User: The target is a translation initiation factor from an unclassified Chamaesiphon.

Target sequence: MYKDKSFHTLKQMNKIAYREFGDEEPDTDETAELPPNQHKLKIEASRKGKGGKTVTIISGFQVSPETLSSLTKALKNQCGSGGAMKDNTIEIQGDHRQKLLEIVTKLGYKAKLSGG

Starting nanobody, numbered sequentially: EVQLVESGGGVVQPGGSLRLSCAASGFIFELYALYWYRQAAGIERELIASIDYLGKTNYVKSVKGRFTISRDNSENTMYLQMNSLRAEDTGLYYCAKSDRPFRKASLSVPEADLYWGQGTLVTVSS

Advisor: Every structure and effect on binding discussed here is computed, not measured.

User: What does E30Y/K56N do as a first step?

Advisor: In the binder's CDR1, E30 rests against target A74, while K56 in CDR2 forms a salt bridge with target E25. The predicted effect is strongly negative, so the starting design remains the parent sequence. No reliable binding pose emerges. Tyrosine may crowd the target helix, or the lost charge pair may matter, but the two mutations cannot be separated.

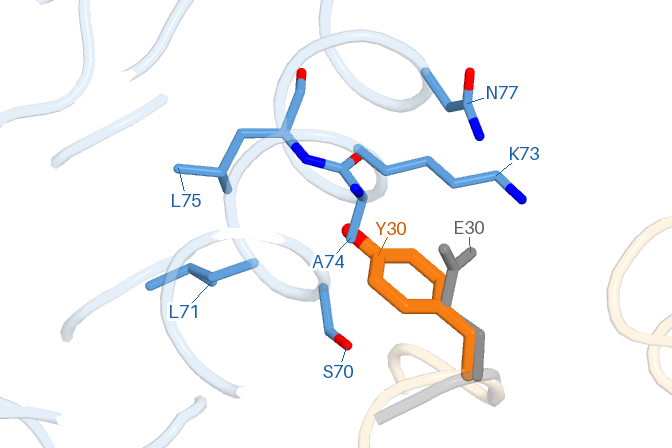
E30Y laid onto the parent's pose near target S70, A74 and N77, with the old side chain gray, the new one orange and target residues blue. Each close-up shows one of several predicted models, with close polar atoms joined by dashes; the description keeps to bonds found in a majority of the models.

User: What about N58A?

Advisor: N58, in CDR2, has no steady partner on the target. The mutation is predicted to boost binding and joins the parent sequence. Alanine only grazes target P26, so the gain may come from the accompanying shift in pose. The salt bridge from binder K56 to target E25 disappears, suggesting that it is dispensable.

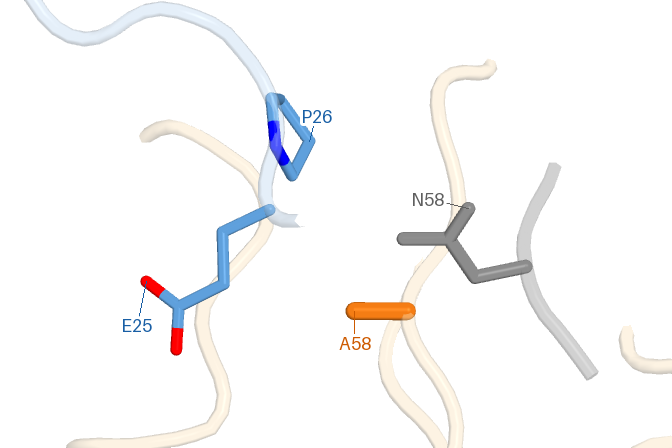
N58A beside target E25 and P26.

User: How does L31W/F102W fare?

Advisor: L31 in CDR1 lies against target S70, A74 and L107, and F102 in CDR3 against target T67, L71 and Y109. The pair is heavily disfavored by the calculation and is dropped. The binder cannot be placed with confidence, perhaps because this largely helical surface lacks room for one or both tryptophans.

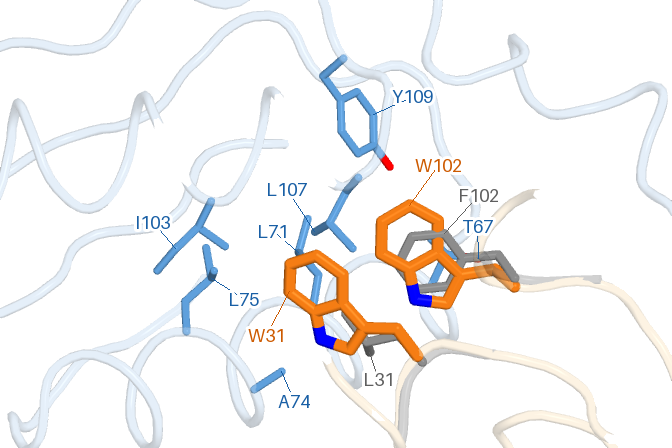
L31W/F102W laid onto the parent's pose near target T67, L71, A74, L107 and Y109.

User: And R100V?

Advisor: R100 in CDR3 just brushes target P35. The mutation is predicted to be tolerated, without a gain, so the parent sequence stays. Valine makes no steady contact and the pose shifts, which suggests that the arginine contributes little.

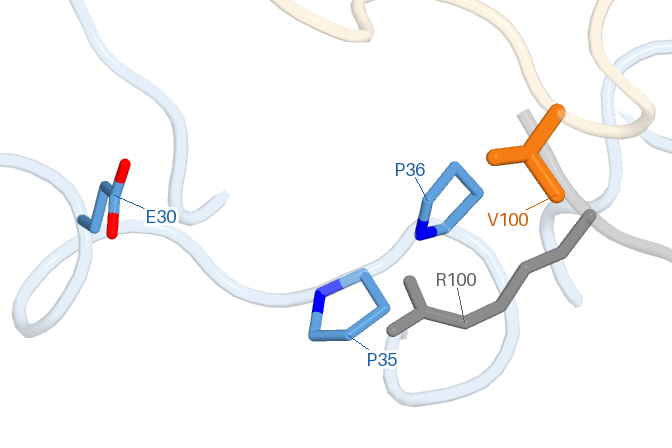
R100V near target E30, P35 and P36.

User: What happens with Y53F/G55D/S98G?

Advisor: Y53 in CDR2 hydrogen-bonds to target T67 and leans on both T67 and S70. Binder G55 in CDR2 and S98 in CDR3 have no stable contacts. Predicted affinity is about the same, and the mutations are not kept. In a shifted pose, phenylalanine retains the packing without the hydrogen bond, while the other two positions stay unengaged. The ring may matter more than its hydroxyl.

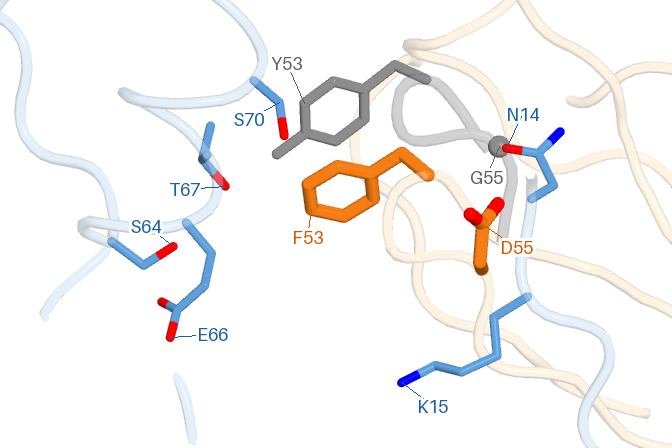
Y53F and G55D with target K15, E66, T67 and S70.

User: What does A58R/F102L do?

Advisor: Binder A58 lightly touches target P26, and F102 sits against target T67, L71 and Y109. Predicted affinity decreases sharply, leaving the parent sequence as it is. There is no dependable pose. Arginine puts bulk where trimming is favored, and leucine removes a broad aromatic face, so either could be responsible.

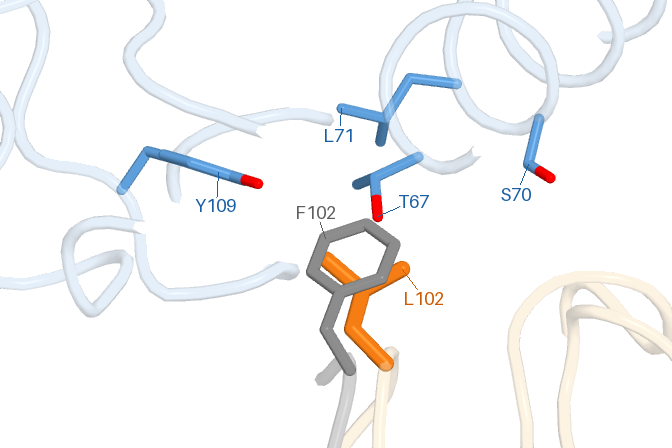
F102L with target T67, S70, L71 and Y109.

User: How about D99K/S106A/S108R?

Advisor: All three lie in CDR3, and only S106 has even a faint contact, with target E25. This step is favored by the calculation and becomes the parent sequence. The pose shifts, A106 skims target P26, and R108 lies along target K15 and R19, despite the like charge of R19. Added packing or a more positive loop near the target's acidic stretch might help, but no single mutation can take the credit.

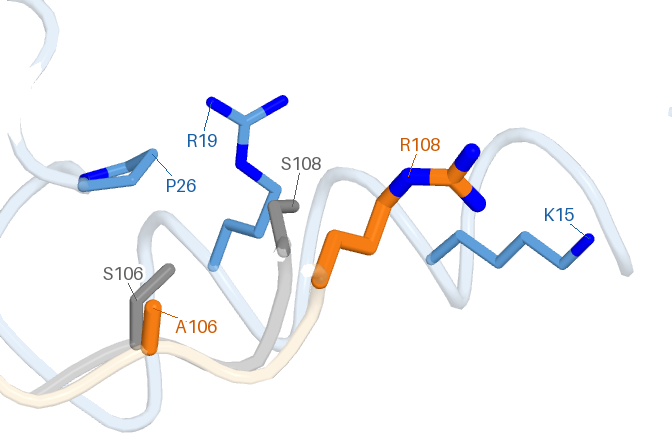
S108R and S106A near target K15, R19 and P26, with the old binder laid onto the new pose.

User: What comes of Y53W/R100V?

Advisor: Binder Y53 hydrogen-bonds to target T67 and rests on S70, while R100 grazes target P35 and P36. Predicted affinity increases, and both mutations are carried forward. W53 hydrogen-bonds to target S70, and V100 has no steady contact. As the pose adjusts, binder P101 gains target P36, while binder E30, L31 and F102 lose target A74, L71 and Y109, respectively. Tryptophan seems the likelier contributor, since R100V alone is neutral, though that comparison uses an earlier parent sequence.

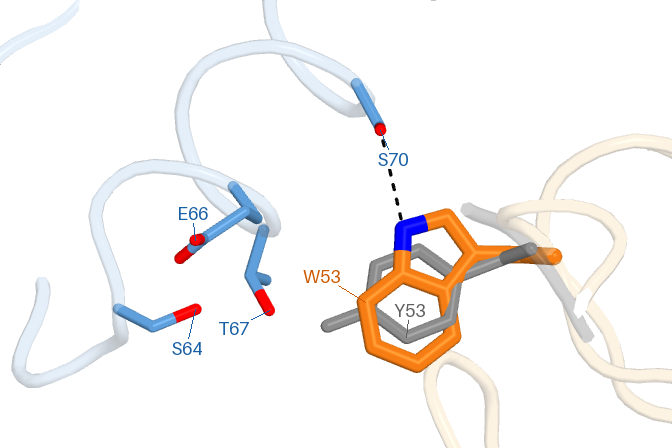
Y53W with target S64, E66, T67 and S70.

User: And Y32R/P101N?

Advisor: Y32 in CDR1 and P101 in CDR3 both press on target L107, and the proline also meets target P36. The pair is predicted to be severely damaging and is discarded. No trustworthy pose results. Charged and polar replacements probably suit this nonpolar patch poorly, and losing proline may also loosen the loop.

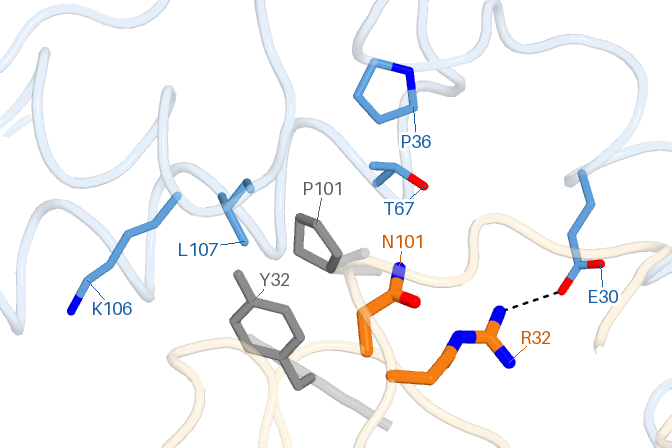
Y32R/P101N near target P36, K106 and L107.

User: What about T57L/Y59Q/F102L?

Advisor: T57 and Y59 in CDR2 lack steady contacts, whereas F102 covers target T67 and L71. The predicted effect is strongly negative, so the parent sequence stands. The binder adopts a different pose, with L57 brushing target E25 and P26, Q59 hydrogen-bonding to target E24, including backbone to backbone, and L102 lying against target Y109. The new contacts may fail to make up for the ring's lost packing on the helix.

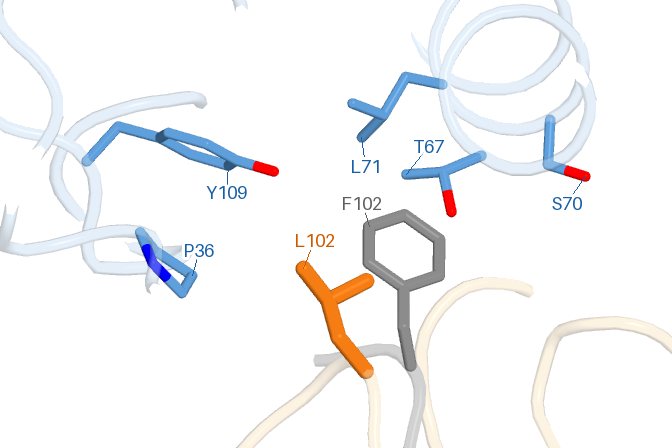
F102L with target P36, T67, L71 and Y109.

User: How does L31I/R108S compare?

Advisor: Binder L31 contacts target S70, A74 and L107, and R108 now rests on target Y18. This step is predicted to diminish binding and is not retained. In the shifted pose, isoleucine keeps only target L107, and serine has no steady partner. Isoleucine branches closer to the backbone and may reach the helix less well, though this step alone cannot say which loss matters.

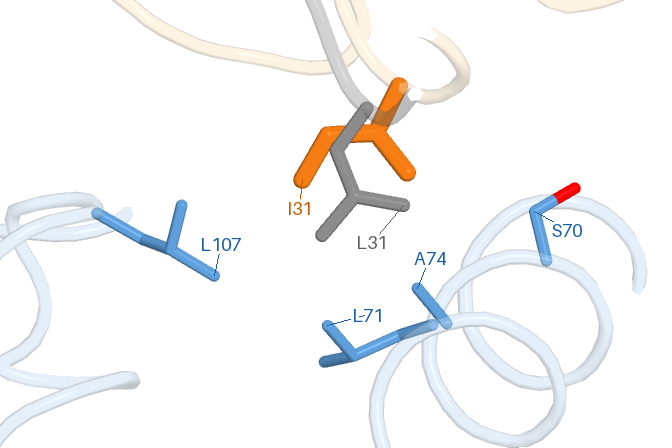
L31I with target S70, L71, A74 and L107.

User: What does L31F/A105P/L107Y do?

Advisor: L31 again starts against target S70, A74 and L107, while the binder's own A105 and L107, in CDR3, have no stable contacts. The calculation strongly disfavors the combination, and it is set aside. The pose is too uncertain to read. Phenylalanine may overfill the leucine's site, or the other mutations may distort CDR3.

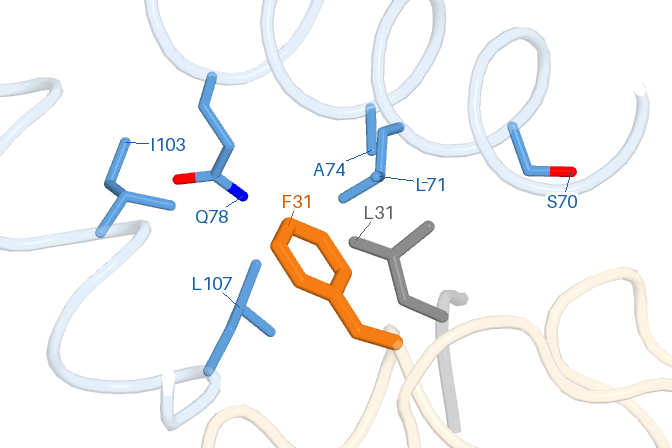
L31F among target S70, L71, A74, I103 and L107.

User: And Y32F alone?

Advisor: Binder Y32 leans on target L107. The predicted effect is neutral, and the parent sequence keeps its tyrosine. Phenylalanine holds the same contact as the pose shifts, so the hydroxyl appears unnecessary for packing against this leucine.

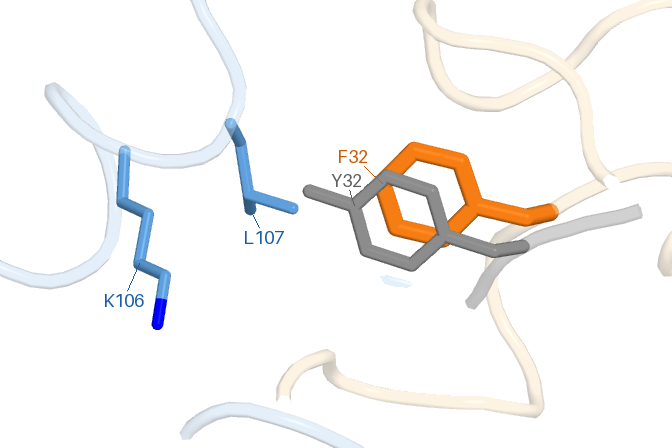
Y32F beside target K106 and L107.

User: What about R108S by itself?

Advisor: Binder R108 lies against target Y18. Predicted affinity is essentially unchanged, and the parent sequence stays. The pose shifts and serine gives up the contact, which therefore seems to add little. That points to L31I as the likely cause of the predicted loss with L31I/R108S.

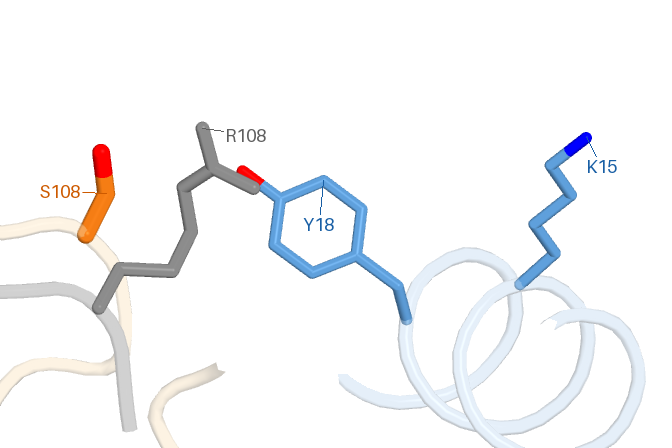
R108S near target K15 and Y18.

User: How does I28Q/L54N/P101Y turn out?

Advisor: I28 in CDR1 touches target Q78, L54 in CDR2 touches target E66, and P101 meets target P36 and L107. The step is predicted to diminish binding greatly and is rejected. No convincing pose is found. Two hydrophobic side chains become amides and a compact proline becomes a large aromatic, any of which could upset the fit.

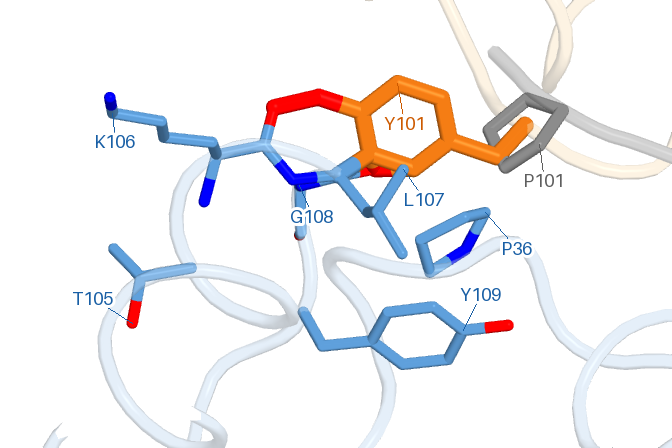
P101Y with target P36, K106, L107 and Y109.

User: What happens with F102K?

Advisor: The binder's F102 ring sits on target T67 and L71. Predicted affinity decreases steeply, so phenylalanine stays. The variant has no reliable pose, and here a single mutation is responsible. A flexible, charged lysine is probably a poor substitute for a flat ring on this mostly nonpolar surface.

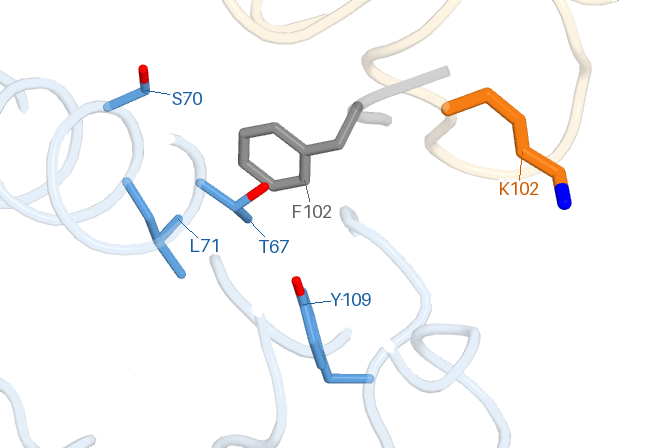
F102K laid onto the parent's pose near target T67, S70, L71 and Y109.

User: What does I28V/Y59W/P101L do?

Advisor: Binder I28 contacts target Q78, Y59 has no steady partner, and P101 rests on target P36 and L107. The set is predicted to be highly damaging and is not adopted. In a shifted pose, V28 meets target Q78 and L107, W59 grazes target R19 and E20, and L101 keeps target L107 while trading P36 for Y109. Binder E30 also regains target A74. These contacts do not explain the loss, although removing proline might cost CDR3 its shape.

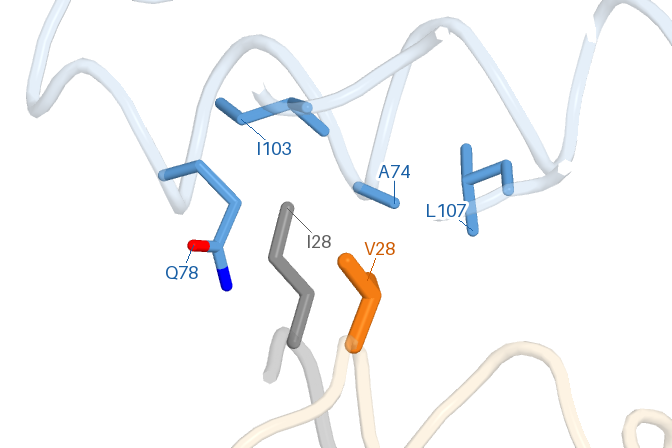
I28V with target A74, Q78, I103 and L107.

User: And Y59T?

Advisor: Y59 in CDR2 makes no lasting contact with the target. The mutation is predicted to be tolerated but no better, so the parent sequence is unchanged. The pose shifts and threonine is equally unengaged, as expected for a position outside the interface.

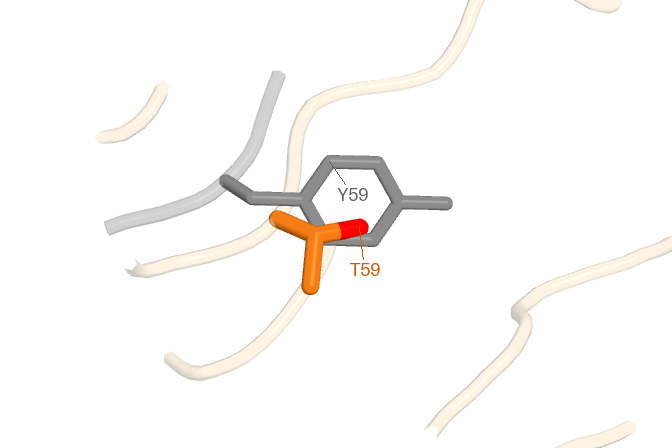
Y59T, with no target residue close enough to be drawn.

User: Which design is best overall?

Advisor: It carries Y53W/N58A/D99K/R100V/S106A/S108R. The calculation favors it by a wide margin over the start, and its interface is predicted with confidence.

Final sequence: EVQLVESGGGVVQPGGSLRLSCAASGFIFELYALYWYRQAAGIERELIASIDWLGKTAYVKSVKGRFTISRDNSENTMYLQMNSLRAEDTGLYYCAKSKVPFRKAALRVPEADLYWGQGTLVTVSS

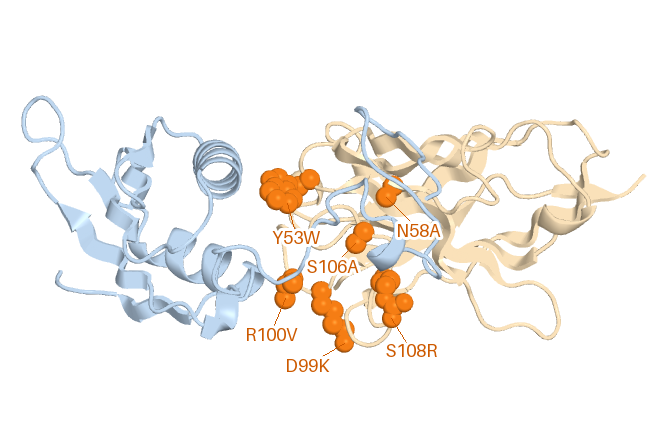
The whole final complex, with the target pale blue, the binder pale orange and side chains that differ from the start as orange spheres.

User: What does this target want from a binder?

Advisor: The predictions favor close-fitting, mostly hydrophobic side chains on the target's helices. Phenylalanine at binder position 102, over target T67 and L71, has the most direct support: lysine alone is strongly disfavored, as is every combination containing leucine or tryptophan there. Binder position 31 appears to need leucine against target S70, A74 and L107. An aromatic ring at binder 32 and proline at 101 also cover target L107, though the proline is only ever replaced alongside other mutations.

In CDR2, the predictions favor a small alanine at 58 and an aromatic at 53, probably tryptophan hydrogen-bonding to target S70. Binder I28 and L54 add packing on target Q78 and E66, but their individual worth is unresolved. Binder positions 59, 100 and 108 each accept a smaller side chain. The changes to avoid, on these predictions and mostly from combined mutations, are charged or polar residues at the hydrophobic contacts, larger rings at binder 31 or 102, isoleucine at 31, and loss of the proline at 101.